Q: The target is a fungal adhesion regulating molecule.

Target sequence: MATSLFPQPMQHNRNLVEFKAGKCLREGDTNLVKPDTRKGLLYLKQGEDSLMHFYWKDRKTNTVEDDLIIFPDEAEFLKVDESDGRVYVLKFKSSTLRMFFWMQDKSSEQDEELRCKLNDLLNNPTAVYGGTDDMAF

Starting minibinder: NKKKKKRRRQKIIIKAFARWMKYKLKRAKKAVKKGKSPKTIKRYINQLERAFDILSKEIPENPELLEILKLLFEKYKPRLIRLLKEFEKKKKK

Folding the sequences together gives this model.
Amino acid sequence: MATSLFPQPMQHNRNLVEFKAGKCLREGDTNLVKPDTRKGLLYLKQGEDSLMHFYWKDRKTNTVEDDLIIFPDEAEFLKVDESDGRVYVLKFKSSTLRMFFWMQDKSSEQDEELRCKLNDLLNNPTAVYGGTDDMAF
Amino acid sequence: NKKKKKRRRQKIIIKAFARWMKYKLKRAKKAVKKGKSPKTIKRYINQLERAFDILSKEIPENPELLEILKLLFEKYKPRLIRLLKEFEKKKKK
């Protein structure tokens, strides 16, 4: 029996990336978004079904409100440059679906790193050319 | 009630798969038009095959939904293969 000080990640039972974020609602036809003030958690997880799940849950009630299946290259996570805040959009390429979030961690120092990590996972960028399949799906 | 909720979830997943396959075909057509690499289309075919394998295992007890899944796969995979063959022909010239 192998023992480690740091358990190996179990992909099906561990969040691949997670951070505190609230939802936003777009105001009419403008680029302005209004934050939902609830404390939220945004996380990406490969489920026991082997599919990539994008989740948002209310941290106060621990209620999962969003559970989206995202296939390879189907979505990207982008900073909304038109906003003065720390607003980001999950943008689907396969549809017109857009979901807006605002970062809730006290420091913004990790915001860009989290954006990059989330996009890498959504696009499966860890695939090795000619040596490995580019998807866990 | 649990059975109904599971079936609704399965329908949502199949619809998402259909939208994704349609998008990948669109990307494949664009790749051919722009003169990208045939490897791009090969990658898309592999992705669809693996997704289909995963989904086929996760919808085991509903023959109606499994048939829809198979029909969707049979609609899009041959079209990608045809595009790949046409693209490989163009690259040889």
């Amino acid at each position: 029996m192998a023992t480690s000080l740091f358990p190996q990640p179990m992909q099906h039972n561990r969040n691949l990336v997670e951070f505190k974020a609230g939802k936003c609602l777009r105001e009419g036809d403008t680029n302005l978004v209004k934050p939902d003030t609830r404390k939220g958690l945004l996380y990406l997880k490969q489920g026991e079904d082997s599919l990539m799940h994008f989740y948002w849950k209310d941290r106060k009630t621990n209620t999962v409100e969003d559970d989206l299946i995202i296939f390879p290259d189907e979505a990207e996570f982008l900073k909304v440059d038109e906003s003065d805040g720390r607003v980001y959009v999950l943008k689907f390429k396969s549809s017109t679906l857009r979901m807006f979030f605002w970062m809730q961690d006290k420091s913004s120092e990790q915001d860009e790193e989290l954006r990059c990590k989330l996009n890498d996972l959504l696009n499966n960028p860890t695939a090795v050319y000619g040596g490995t399949d580019d998807m866990a799906f | 009630n649990k059975k109904k909720k599971k079936r609704r979830r399965q329908k949502i997943i199949i619809k998402a798969f259909a939208r994704w396959m349609k998008y990948k075909l669109k990307r494949a057509k664009k790749a051919v038009k722009k003169g990208k690499s045939p490897k791009t289309i090969k990658r898309y075919i592999n992705q669809l095959e693996r997704a289909f394998d995963i989904l086929s295992k996760e919808i085991p007890e509903n023959p109606e939904l499994l048939e829809i899944l198979k029909l969707l796969f049979e609609k899009y995979k041959p079209r990608l293969i045809r595009l790949l063959k046409e693209f490989e022909k163009k690259k040889k010239k």

A: Every structure and binding outcome here is computed rather than measured.

Q: Can F17W with L55A be regarded as beneficial for binding?

A: No, the pair is predicted to be detrimental. In binder helix 1, W17 keeps phenylalanine's contact with target F71 and adds L51. In helix 2, L55 touched both, but A55 holds neither. The binder shifts, and its W20 leaves target P72. Added bulk or the shortened side chain could be responsible.

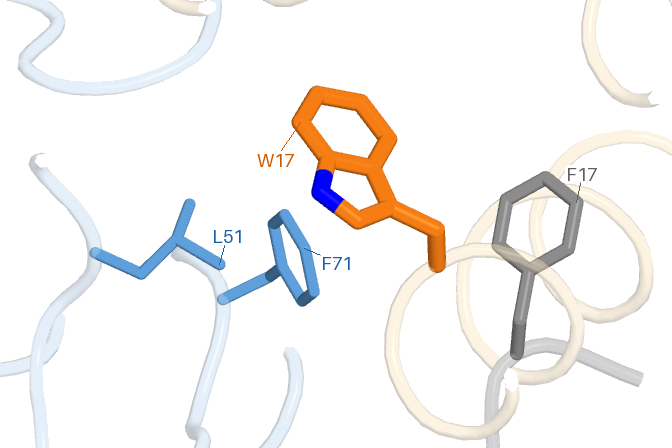
F17W beside target L51 and F71, with old side chains gray, new ones orange and target residues blue. Here and below, any dashes link polar atoms that lie close in one sampled model; the text counts only contacts that most of the models share.

Q: Which label fits R9H with F17V: beneficial, detrimental or neutral?

A: Strongly detrimental, by prediction. Binder R9 formed a salt bridge with target D67, and F17 lay against target F71. Histidine is mostly uncharged and valine lacks a ring, so both contacts may suffer, but no reliable pose emerges to confirm this.

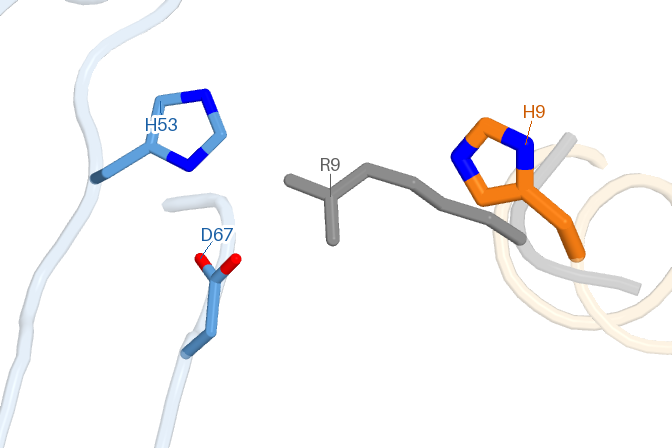
R9H overlaid on the earlier pose, near target H53 and D67.

Q: What would you anticipate from L55P with E58Q?

A: A predicted decline. Binder Q58 keeps its contact with target D49 and adds a hydrogen bond to S50, but P55 loses target L51 and F71, and the pose moves. Proline may also distort helix 2.

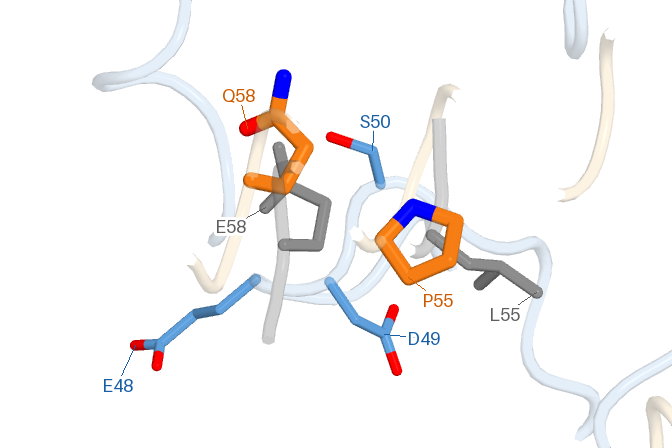
E58Q and L55P near target E48, D49 and S50, with the old binder overlaid on the new pose.

Q: Is A51I with E58V better, worse or a tie?

A: Better, as modelled, and it becomes the working design. In binder helix 2, A51 touched only target F71, while I51 also reaches P72 and Y129. V58 still meets target D49, without glutamate's like charge. Fuller nonpolar packing and less repulsion could both help, although binder L55 loses F71.

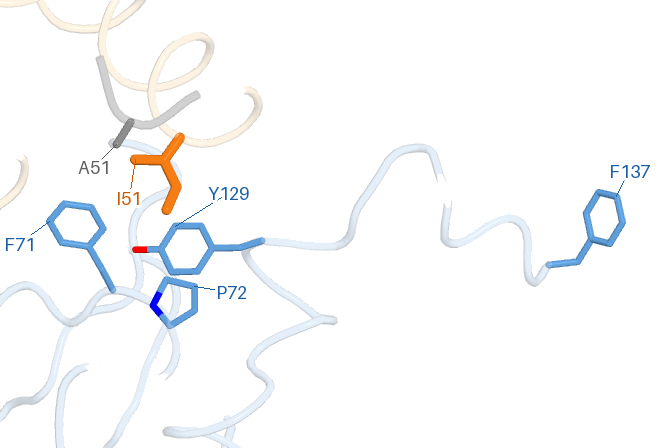
A51I with target F71, P72, Y129 and F137.

Q: Should I prioritize I13V with I54N?

A: No, predicted binding falls sharply. In binder helix 1, the shorter V13 keeps target L51 but loses I69. In helix 2, N54 stays against target Y129 and hydrogen-bonds to its backbone, but loses S50. The new bond probably cannot repay the lost packing.

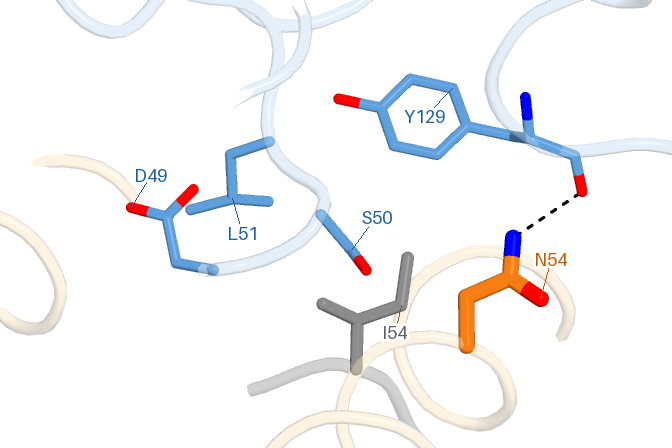
I54N with target D49, S50, L51 and Y129.

Q: Does R9K with R50K benefit binding?

A: No, it is predicted to be inconsequential. Binder K9 loses arginine's salt bridges to target D49 and D67. K50 gives up hydrogen bonds to the backbone of target Y129 and G130, only grazing Y129. These polar links seem dispensable, perhaps because water competes for them.

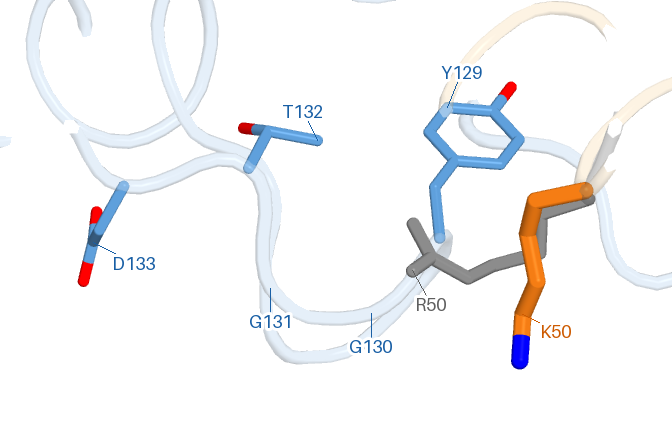
R50K beside target Y129 through D133.

Q: How would you label I13L with F17N?

A: Strongly detrimental in the predictions, with no dependable pose. Binder I13 rested on target L51 and I69, and F17 on F71. Leucine changes the branching, while asparagine offers a polar amide to a nonpolar patch. Either might spoil the fit.

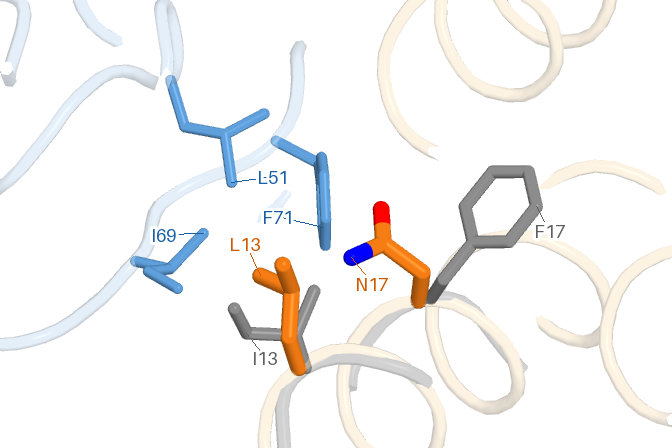
I13L and F17N overlaid on the earlier pose, near target L51, I69 and F71.

Q: If I tried A16G with R50Y, what would you expect?

A: Essentially no predicted change. Binder position 16, in helix 1, only brushes target F71 and E74 either way. Y50 keeps a hydrogen bond to the backbone of target Y129 and packs there instead of on G130, so position 50 appears tolerant.

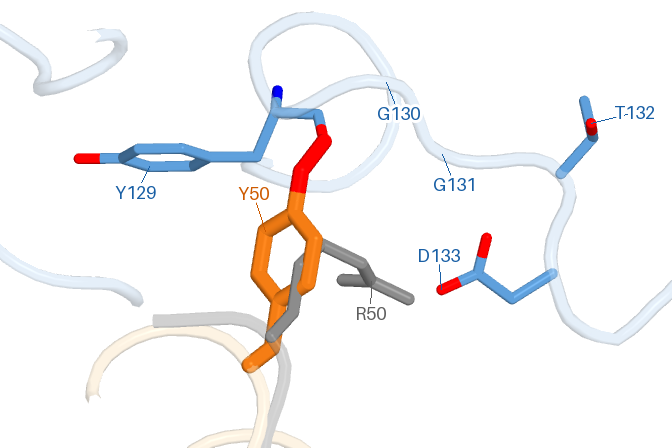
R50Y beside target Y129 through D133.

Q: How would you tag F17E with I54V?

A: Far worse, by prediction, and the binder finds no convincing placement. Glutamate would put a charge where F17 met target F71, which is probably costly. Valine also trims the side chain that touched target S50 and Y129, so the blame cannot be divided.

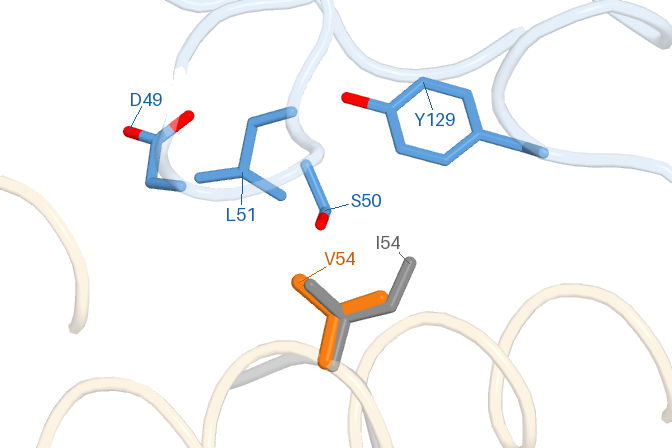
I54V overlaid on the earlier pose, near target D49, S50, L51 and Y129.

Q: Is K24L with Q47R worth prioritizing?

A: Not particularly, since predicted binding is about the same. In binder helix 1, L24 loses the salt bridge to target D73. In helix 2, R47 keeps target P72, adding a salt bridge to D133 and a hydrogen bond to the N123 backbone. These changes may cancel, or each may matter little.

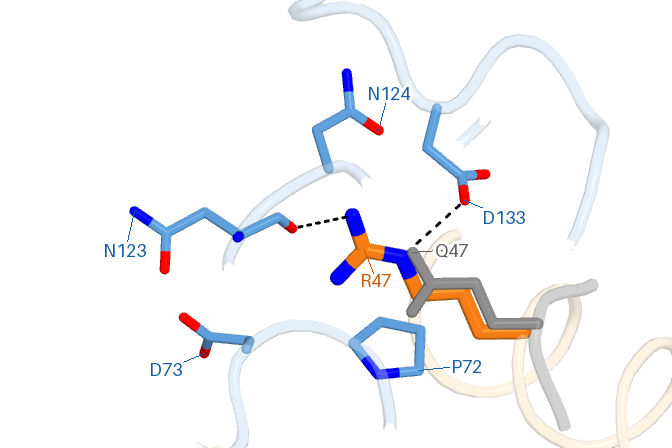
Q47R with target P72, D73, N123, N124 and D133.

Q: Can W20Y with L55I be considered beneficial?

A: Yes, it is predicted to help, and it becomes the working design. In binder helix 1, Y20 preserves tryptophan's packing on target F71, P72 and E74 and its hydrogen bond to the P72 backbone. I55 touches target F71 as well as L51, and binder R19 gains a salt bridge to target E74. The helices may sit more snugly, though neither edit can be credited alone.

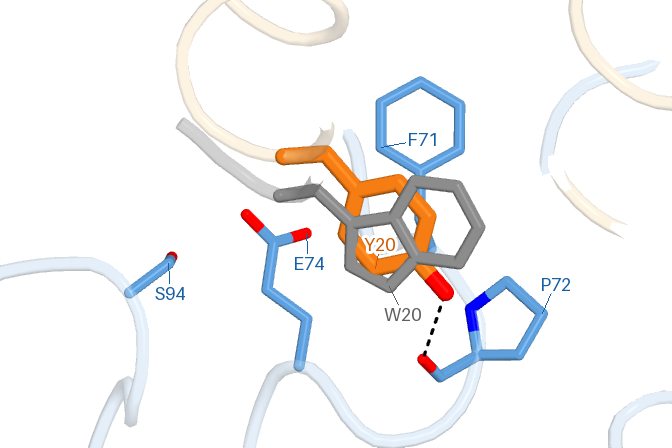
W20Y with target F71, P72, E74 and S94.

Q: Is R9K with Y23F beneficial, detrimental or neutral?

A: Neutral, as computed. Binder R9 now only skims target D49, and K9 has no lasting contact. In helix 1, F23 stays against target K93 and S94 but lacks the hydroxyl that bonded to the D73 backbone. That bond looks optional here.

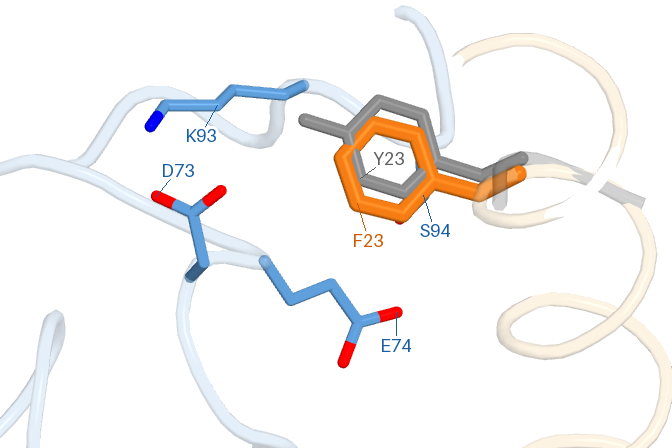
Y23F with target D73, E74, K93 and S94.

Q: What do you anticipate for A16K with F17G?

A: A steep predicted decline. Binder K16 keeps target I69, hydrogen-bonds to its backbone, and adds F71 and a salt bridge to E74. G17, however, scarcely reaches F71, and the pose shifts. Losing the ring and adding helix flexibility plausibly outweigh the new contacts.

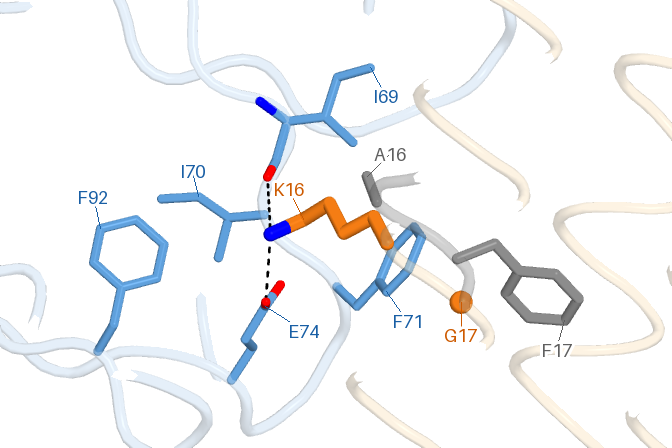
A16K and F17G with target I69, I70, F71, E74 and F92.

Q: Better, worse or tie for R9L with Y23F?

A: Far worse, as modelled. Binder L9 only grazes target D49 and H53, while F23 packs on D73, E74, K93 and S94. Elsewhere, binder F17 loses target F71, and R19 loses S94. Y23F was tolerated alongside K9, which implicates leucine. Positive charge may matter at position 9, though its sparse contacts do not explain the drop.

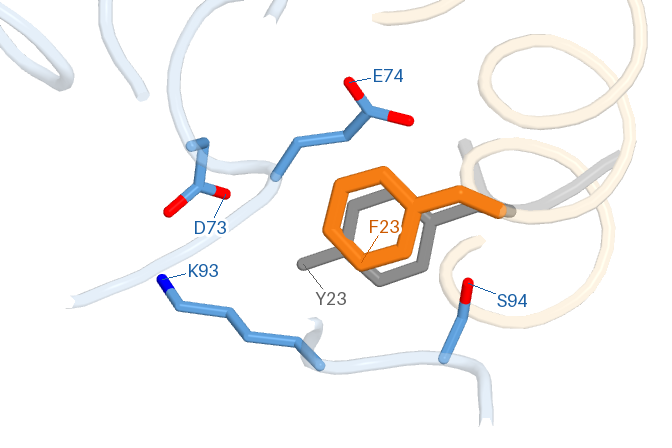
Y23F with target D73, E74, K93 and S94.

Q: Should K24L with R43S be a priority?

A: There is no particular reason, as expected binding holds level. Binder K24 only brushed target P72 and D73, and L24 makes no persistent contact. In helix 2, position 43 trades a glancing touch on target D133 for others on D134 through A136. Both positions seem peripheral.

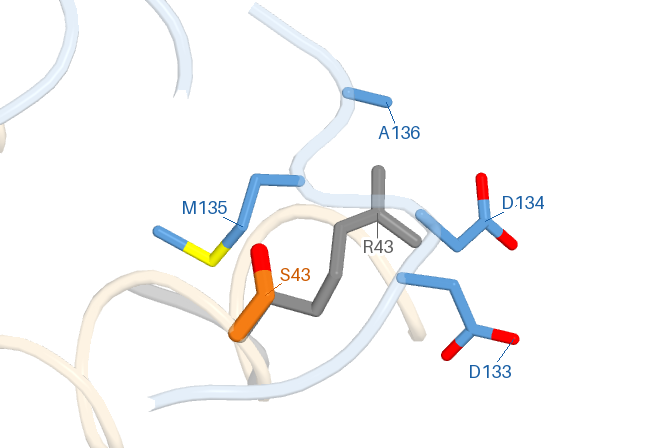
R43S beside target D133 through A136.

Q: Would K24L with N46Q help engage the target?

A: No, the predicted effect is negligible. Binder L24 again gives up only faint contacts, and position 46 in helix 2 has no stable partner with either amide.

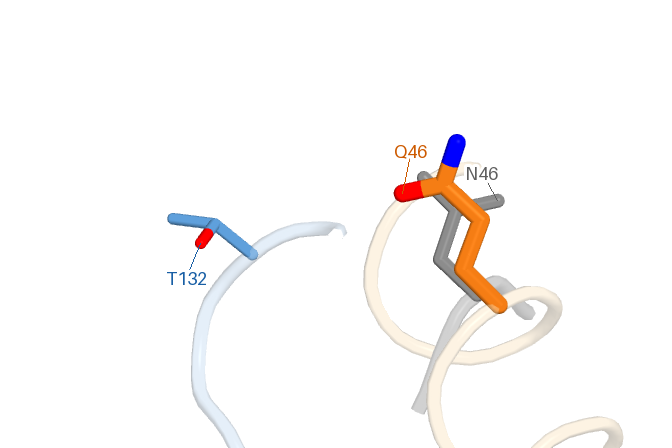
N46Q near target T132.

Q: Which label suits F17M with Y20V?

A: Strongly detrimental, by prediction, with no trustworthy pose. Binder F17 and Y20 both lay against target F71, and Y20 also bonded to the P72 backbone. Flexible methionine and small valine probably cannot replace those rings, and valine's side chain cannot hydrogen-bond.

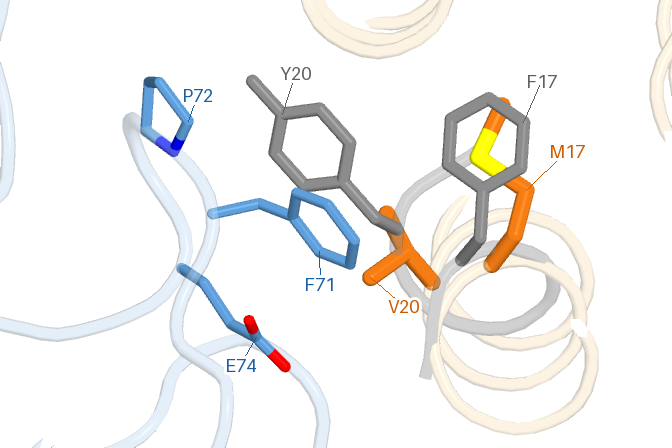
Y20V and F17M overlaid on the earlier pose, near target F71, P72 and E74.

Q: Which design is best overall?

A: The one carrying W20Y, A51I, L55I and E58V. It is predicted to bind far better than the start, with a confidently modelled interface.

Final sequence: NKKKKKRRRQKIIIKAFARYMKYKLKRAKKAVKKGKSPKTIKRYINQLERIFDIISKVIPENPELLEILKLLFEKYKPRLIRLLKEFEKKKKK

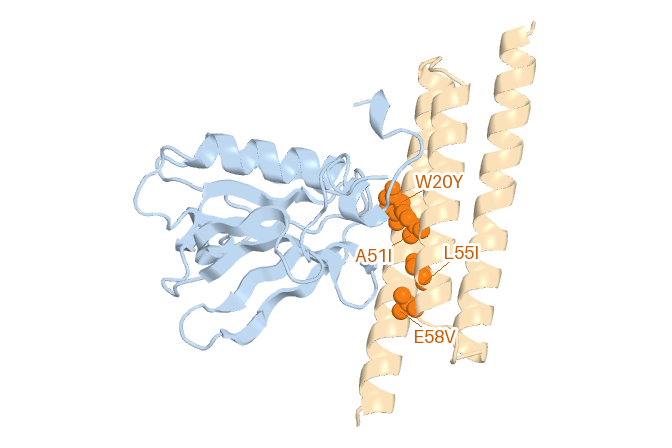
The final complex, with the target pale blue, the binder pale orange and side chains that differ from the start as orange spheres.

Q: What does this target want from a binder?

A: The predictions favor close nonpolar packing around target L51, I69, F71 and P72. Binder helix 1 supplies I13, F17 and Y20, whose hydroxyl can reach the P72 backbone. Helix 2 supplies isoleucines at 51, 54 and 55, with uncharged V58 beside target D49. At the edge, binder R19 pairs with target E74, and an aromatic ring at 23 rests on target K93 and S94.

Binder positions 24, 43, 46, 47 and 50 tolerate the replacements tried, and extra polar contacts do not reliably help. The predictions favor keeping arginine or lysine at 9, and disfavor replacing F17, I13 or I54, shrinking 20 to valine, or putting alanine or proline at 55. Because edits came in pairs, most of these preferences are inferred, with F17 showing the most consistent pattern.